# Nanobody substitutions against a DUF4258 protein

An arginine on one helix of the target was the landmark of this site, approached by two of the nanobody's binding loops at once. The target was a DUF4258 domain-containing protein from Candidatus Woesearchaeota, possibly a single domain of it. All structures and binding effects described here were computed, and none was measured.

Target sequence: MSLRDKILGSEHVRERMEQRNISEKDIDAALNGEEISLDNGSTLRVGEVGDRHPSVVGDDITDYTVFNMTHKELVRYKRKHGAK

Starting nanobody: EVQLVESGGGLVEAGGSLRLSCVASGLVKSLLLMAWFRQVPGQEREFVSHIFLFIGLPYYADSVKGRFTISRDNAKNAMYLQMNELKPDDTAVYYCAAAQNTAENYHRVESWSFWGQGTQVTVSS

Computed backbone of the complex, before any changes:
Amino acid sequence: MSLRDKILGSEHVRERMEQRNISEKDIDAALNGEEISLDNGSTLRVGEVGDRHPSVVGDDITDYTVFNMTHKELVRYKRKHGAK
Amino acid sequence: EVQLVESGGGLVEAGGSLRLSCVASGLVKSLLLMAWFRQVPGQEREFVSHIFLFIGLPYYADSVKGRFTISRDNAKNAMYLQMNELKPDDTAVYYCAAAQNTAENYHRVESWSFWGQGTQVTVSS
């Protein structure tokens, strides 16, 4: 089972997609986007669709979640993450 | 439905410190961000700080930057505000807030869907 299938098959993720107006195309953009390792060992995957950055965070052991970041939020996160 | 409960308020001398806590319960998996606001009687609620829960990205109002630190503990569904170098102007009721999605302006109370009942912080000179 691919990572895409696992994420899109999750009821929790589907609820967040509807709540946050995130499409399957947005998820594909995130999964093909930049991967950033988080301090807790999980991975943040960030796409780009116009001015939005659809993002997927999680790992294989815990639940995944999805959300949009604005460009300003992504720049601020990268500046802080890059300084480490 | 989400419930937020603040604690940790009290009376402290200027220059002192306090640590506020907010514990979320209910449908906590739906939350994306949490925040602190504060209010002096007769004034509108003022944004203090917010944090993205899953990535731990904090943001601070200019008036508290460098003195206050927001943090979260996702395992406990909790958010904290460490307040150092407190000033009389920091005296207010502090409110915990939460949102399920991003917003255009996090300083607006309308951007936040759930609210606690508040905890009083009083800083004496």

Residues are numbered sequentially along each chain, without an antibody numbering scheme. That arginine, the target's Arg20, met the binder's CDR1 and CDR3. CDR2 lay across the target's strand residues Leu44, Val57 and Thr65 and a helix bearing Glu73, Arg76, Tyr77 and Lys80. Each round altered the current lead, the best design so far, and was judged against it.

## Round 1: positions 30, 59 and 102

The substitutions were serine 30 to isoleucine (CDR1), tyrosine 59 to aspartate (CDR2) and threonine 102 to tyrosine (CDR3). Ser30 made a backbone hydrogen bond to the target's Arg20, Tyr59 rested on its Arg76, and Thr102 grazed its Asn68 and Glu73.

The variant was predicted to bind much more weakly and was dropped. It had no reliable pose, and the three effects could not be separated.

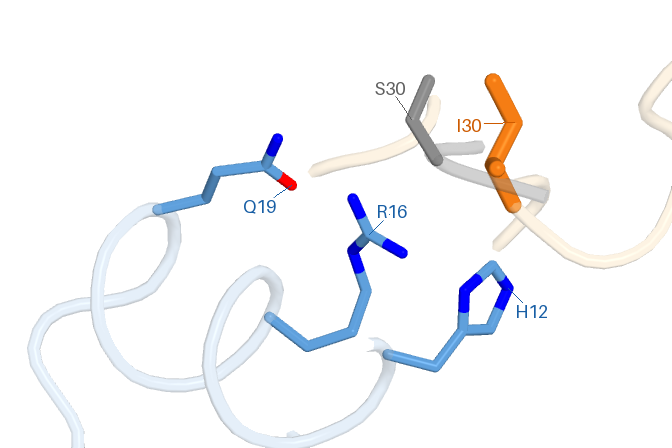
Serine 30 to isoleucine, with the old side chain gray, the new one orange and the target's His12, Arg16 and Gln19 blue. Each close-up shows one of several predicted models, with close polar atoms joined by dashes; the text goes by what most predictions agree on, which may be fewer bonds.

## Round 2: position 31

In CDR1, leucine 31 to aspartate changed a residue that only brushed the target's Arg20.

Predicted binding weakened, and the leucine stayed. The placement became uncertain, which so slight a contact did not explain. Leu31 may have helped shape the loop.

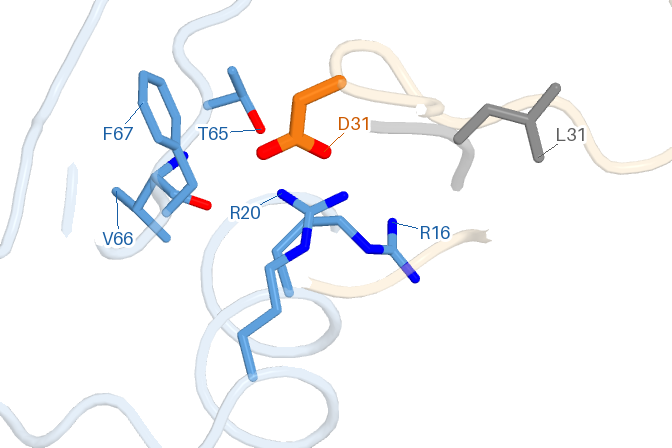
Leucine 31 to aspartate, laid onto the earlier pose near the target's Arg16, Arg20 and Phe67.

## Round 3: position 32

Leucine 32 to isoleucine altered the CDR1 side chain that lay against the target's Arg20 and Phe67.

This design was predicted to bind far more weakly and was set aside. No dependable pose emerged. Isoleucine is as large and nonpolar as leucine but branches closer to the backbone, so shape probably mattered here.

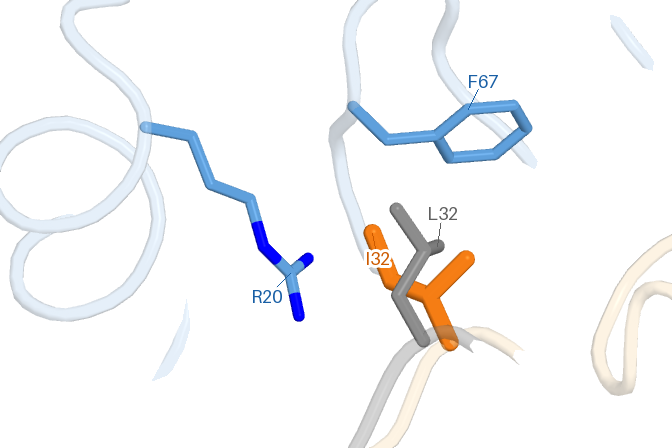
Leucine 32 to isoleucine beside the target's Arg20 and Phe67.

## Round 4: position 59

Tyrosine 59 to asparagine replaced the CDR2 ring resting on the target's Arg76 with a small amide.

Predicted binding was essentially unchanged, so the current lead stood. Asn59 still met Arg76, and the binder's Leu57 gained contact with the target's Glu73. An aromatic ring was apparently optional at this position.

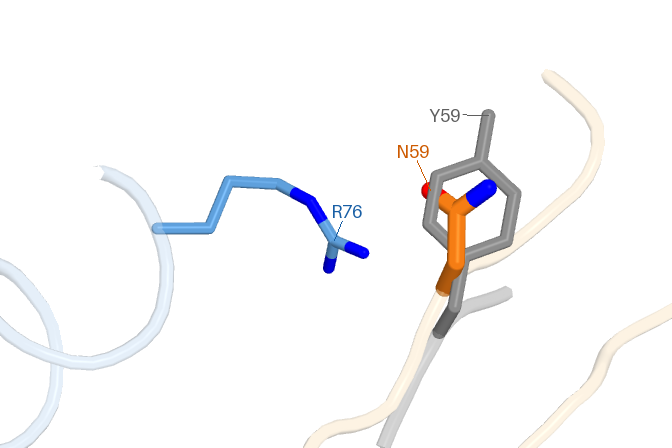
Tyrosine 59 to asparagine beside the target's Arg76.

## Round 5: position 55

Isoleucine 55 to glutamate put a charge in CDR2, where the old side chain had touched the target's Leu44 and Tyr77.

The variant was predicted to bind about as tightly as the current lead and did not replace it. Glu55 lay against the target's Leu38 and hydrogen-bonded to its His81 and Asp39 backbone, though close to Asp39's like charge. The binder's Phe54 exchanged the target's Thr65 for Leu38 and a backbone bond to Asn40, while binder Leu32 lost target Arg20. Gains and losses seemingly cancelled.

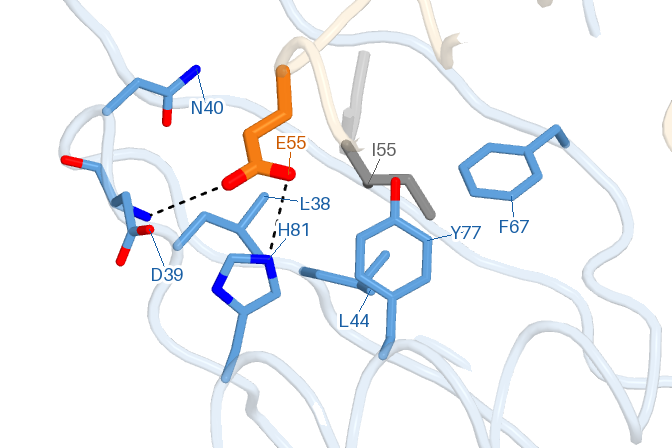
Isoleucine 55 to glutamate among the target's Leu38, Asp39, Leu44, Tyr77 and His81.

## Round 6: position 32

Leucine 32 to valine shortened the CDR1 side chain contacting the target's Arg20 and Phe67.

Much weaker binding was predicted, and leucine was retained. The complex could not be modelled with confidence. Valine shares isoleucine's early branch and has less reach, so it probably fitted poorly against those two residues.

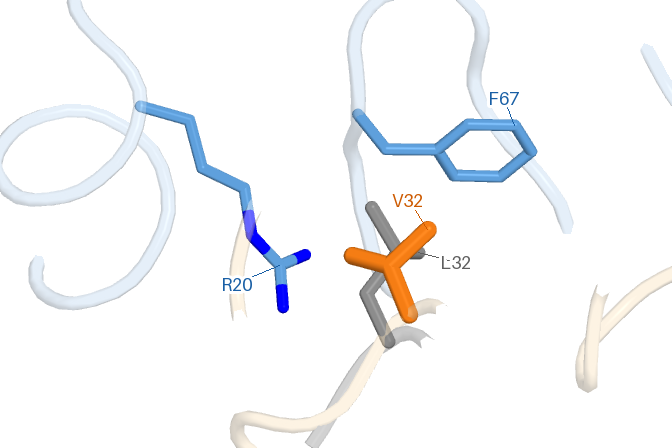
Leucine 32 to valine beside the target's Arg20 and Phe67.

## Round 7: positions 55, 59 and 101

This round combined isoleucine 55 to valine and tyrosine 59 to alanine in CDR2 with asparagine 101 to tyrosine in CDR3. On the target, Ile55 touched Leu44 and Tyr77, Tyr59 touched Arg76, and Asn101 touched Arg20.

The combination was predicted to bind far more weakly and went no further. Its position on the target was unresolved. Trimming two CDR2 side chains could have cost packing, but crowding by the new tyrosine was also possible.

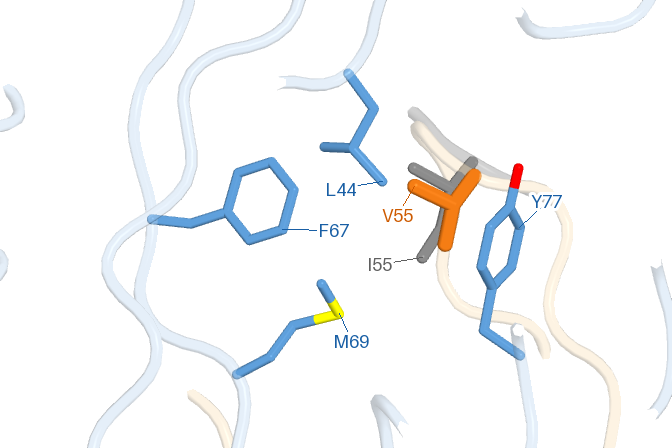
Isoleucine 55 to valine near the target's Leu44, Met69 and Tyr77.

## Round 8: position 52

Phenylalanine 52 to glutamine exchanged a CDR2 ring lying against the target's Glu73 for a polar side chain.

The variant was predicted to bind more tightly and became the current lead. Gln52 itself only skimmed the target's Phe67. However, the binder's Phe54 moved its contact from the target's Val57 to Phe67, and binder Leu57 reached target Glu73. Removing a bulky nonpolar ring from beside a carboxylate may have let the loop settle.

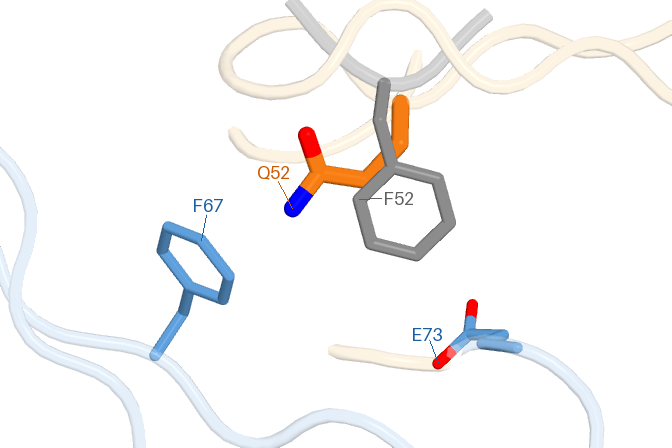
Phenylalanine 52 to glutamine near the target's Phe67 and Glu73.

## Round 9: positions 32, 54 and 57

Leucine 32 to valine in CDR1 accompanied phenylalanine 54 to leucine and leucine 57 to valine in CDR2. Leu32 contacted the target's Arg20 and Phe67, Phe54 its Thr65 and Phe67, and Leu57 its Glu73, Arg76 and Tyr77.

Predicted binding fell sharply, leaving the current lead in place. No credible pose was found. Val32 alone had been very costly in round 6, so little could be inferred about the other two substitutions.

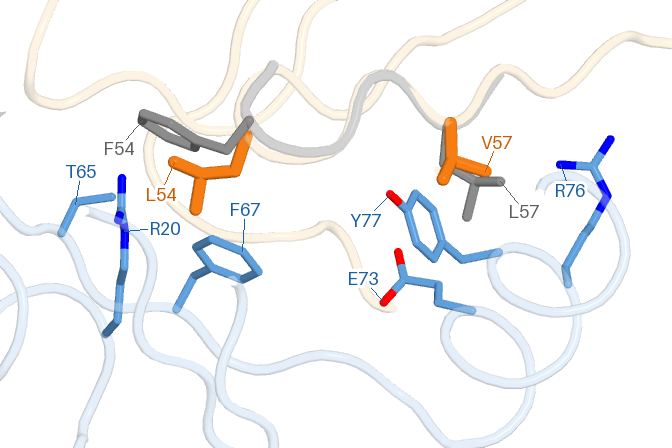
Leucine 57 to valine and phenylalanine 54 to leucine, laid onto the earlier pose near the target's Thr65, Phe67, Glu73, Arg76 and Tyr77.

## Round 10: positions 32, 57 and 100

The substitutions were leucine 32 to aspartate, leucine 57 to isoleucine and, in CDR3, glutamine 100 to arginine. Leu32 met the target's Arg20 and Phe67, and Leu57 its Glu73, Arg76 and Tyr77. Gln100 lay on the target's Gln19, with a backbone hydrogen bond to Arg20.

This variant was predicted to bind much more weakly and was discarded. Its docking was uncertain. Losing Leu32 was a plausible cause, though none of the three changes was isolated.

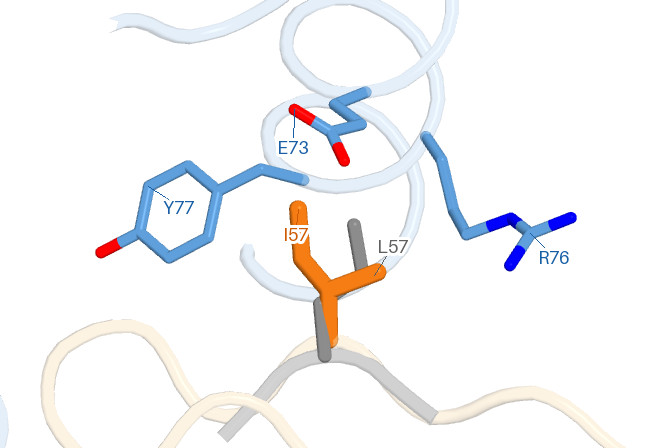
Leucine 57 to isoleucine beside the target's Glu73, Arg76 and Tyr77.

## Round 11: positions 30, 57 and 58

Serine 30 to tyrosine came with leucine 57 to aspartate and proline 58 to glutamine. Ser30 had its backbone bond to the target's Arg20, and Leu57 lay along the target's Glu73, Arg76 and Tyr77. Pro58, in CDR2, touched the target's Lys80 and made a backbone bond to its Arg76.

The design was predicted to bind far more weakly and was not kept. It lacked a trustworthy pose. Charge repulsion between Asp57 and the target's Glu73, a loop loosened without proline, or bulk at position 30 could each have contributed.

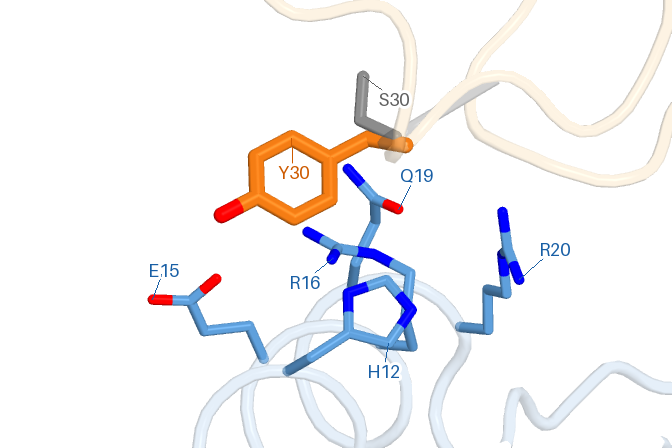
Serine 30 to tyrosine, laid onto the earlier pose near the target's Arg16, Gln19 and Arg20.

## Round 12: position 30

Serine 30 to lysine lengthened the CDR1 residue whose backbone bonded to the target's Arg20.

Weaker binding was predicted, so serine remained. The backbone bond survived, which pointed to the side chain. A long, positive residue probably sat poorly near the target's Arg16 and Arg20.

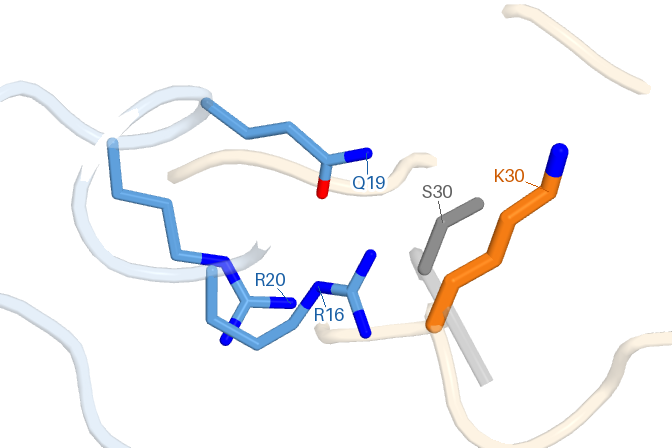
Serine 30 to lysine near the target's Arg16, Gln19 and Arg20.

## Round 13: position 32

Leucine 32 to threonine introduced a hydroxyl into CDR1's contact with the target's Arg20 and Phe67.

The variant was predicted to bind much more weakly, and the current lead held. No firm placement resulted. Threonine, like isoleucine and valine, branches at its first side-chain carbon, strengthening the inference that this spot needed leucine's shape.

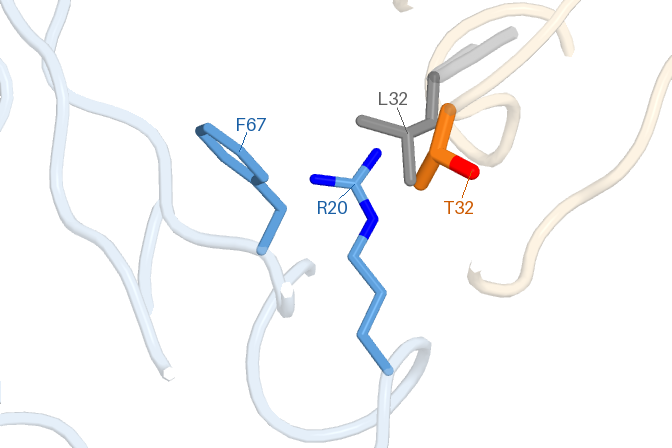
Leucine 32 to threonine beside the target's Arg20 and Phe67.

## Round 14: position 29

Lysine 29 to arginine preserved a positive charge in CDR1. The lysine had formed a salt bridge with the target's Asp63 in the starting model, but in the current lead it merely grazed the target's His12 and Arg16.

Tighter binding was predicted, and this variant took over as the current lead. Arg29 rested against His12, and the binder's Phe54 regained the target's Val57. Arginine's flat guanidinium group probably offered the histidine ring more surface than lysine could.

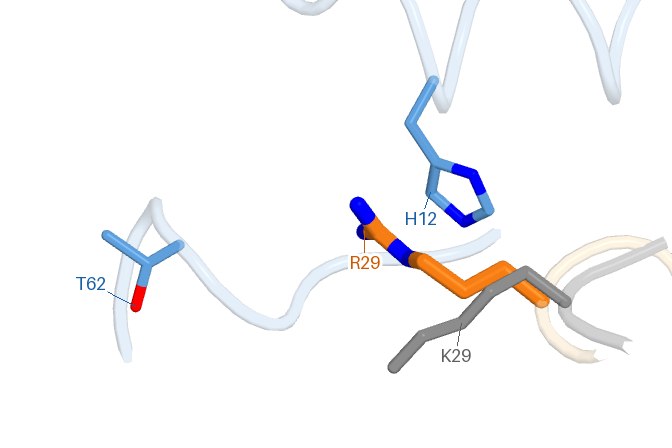
Lysine 29 to arginine near the target's His12 and Thr62.

## Round 15: positions 30, 55 and 102

Serine 30 to lysine was joined by isoleucine 55 to alanine and threonine 102 to proline. Ser30 bonded through its backbone to the target's Arg20, Ile55 now touched the target's Leu44, Met69 and Tyr77, and Thr102 brushed its Asn68 and Glu73.

Predicted binding dropped steeply, and nothing was carried forward. The pose was unreliable. Lys30 had already been unfavorable alone, and alanine's short reach or proline's backbone constraint may have added to the cost.

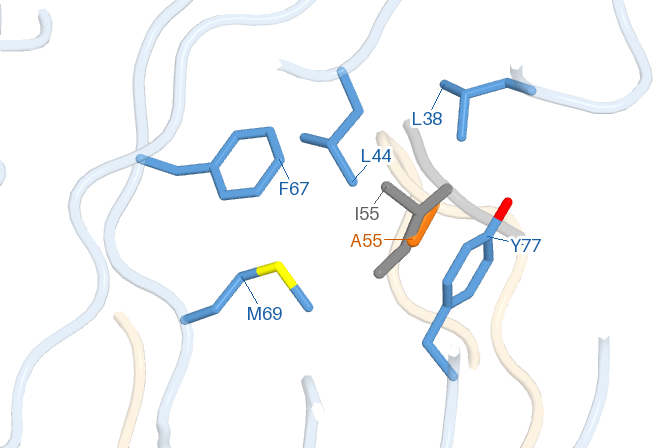
Isoleucine 55 to alanine, laid onto the earlier pose near the target's Leu44, Met69 and Tyr77.

## Round 16: positions 54, 100 and 106

Phenylalanine 54 to tyrosine in CDR2 was combined with glutamine 100 to leucine and tyrosine 106 to leucine in CDR3. Phe54 covered the target's Val57, Thr65 and Phe67. Gln100 touched and hydrogen-bonded to the target's Gln19, with a backbone bond to Arg20. Tyr106, initially bonded to the target's Glu73, no longer had a stable contact.

The resulting design was predicted to bind more tightly and became the current lead. Tyr54 kept the same partners, Leu100 kept all but the hydrogen bond to Gln19, and Leu106 just reached Glu73. These contacts did not explain the gain, and no single substitution could be credited.

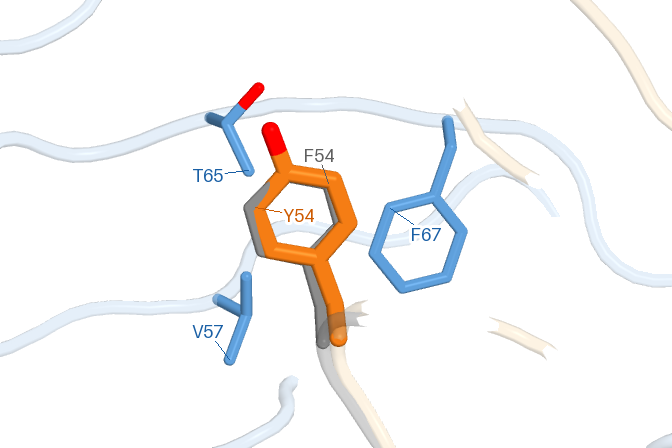
Phenylalanine 54 to tyrosine beside the target's Val57, Thr65 and Phe67.

## Round 17: position 55

Isoleucine 55 to valine removed one carbon from the CDR2 side chain touching the target's Leu44, Met69 and Tyr77.

The variant was predicted to bind far more weakly, so isoleucine stayed. Val55 retained only Tyr77, and the binder's Leu32 lost the target's Arg20. Reach probably mattered, since the longer glutamate had found other partners in round 5 while valine gained none.

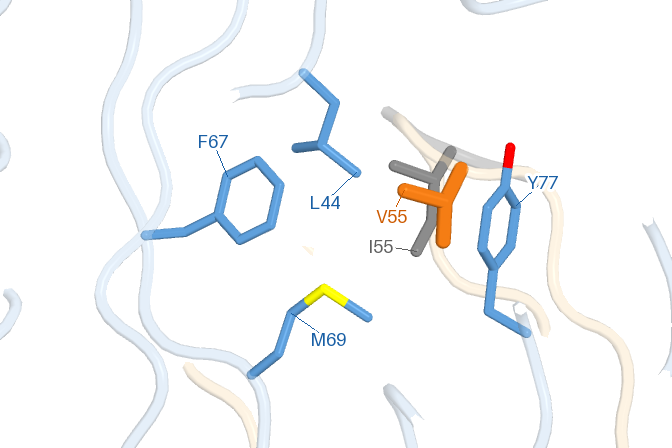
Isoleucine 55 to valine near the target's Leu44, Met69 and Tyr77.

## The final design and what the target wants

The best design came from round 16, carrying Arg29, Gln52, Tyr54, Leu100 and Leu106. It was predicted to bind much more tightly than the starting nanobody, with a confidently modelled interface.

Final nanobody: EVQLVESGGGLVEAGGSLRLSCVASGLVRSLLLMAWFRQVPGQEREFVSHIQLYIGLPYYADSVKGRFTISRDNAKNAMYLQMNELKPDDTAVYYCAAALNTAENLHRVESWSFWGQGTQVTVSS

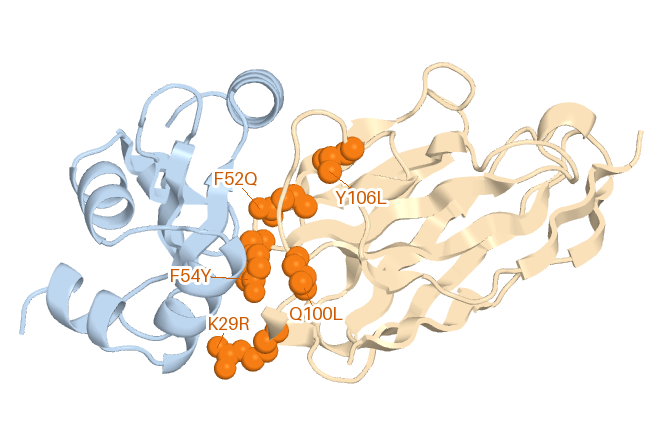
The final complex, with the target pale blue, the binder pale orange and side chains that differ from the start as orange spheres.

In CDR1, the predictions favored leucine at position 32 against the target's Arg20 and Phe67, and a small serine over lysine at 30. They preferred arginine at 29, which in the final model lay on the target's His12 and formed a salt bridge with its Asp63.

In CDR2, they favored glutamine over phenylalanine at 52, and isoleucine's reach at 55 toward the target's Leu44, Met69 and Tyr77. An aromatic ring at 54 covered the target's Val57, Thr65 and Phe67, while Leu57 and Pro58 lined the helix from target Glu73 to Lys80, although none of these three binder positions was varied alone. Position 59 accepted tyrosine or asparagine.

In CDR3, position 100 accommodated glutamine or leucine against the target's Gln19, with its backbone bonded to Arg20. In the final model, binder Asn101 also lay on Arg20, and binder Thr102 hydrogen-bonded to target Glu73.

The predictions argued most strongly against early-branching side chains at binder position 32 and shortening at 55, and also against aspartate at 31 and lysine at 30.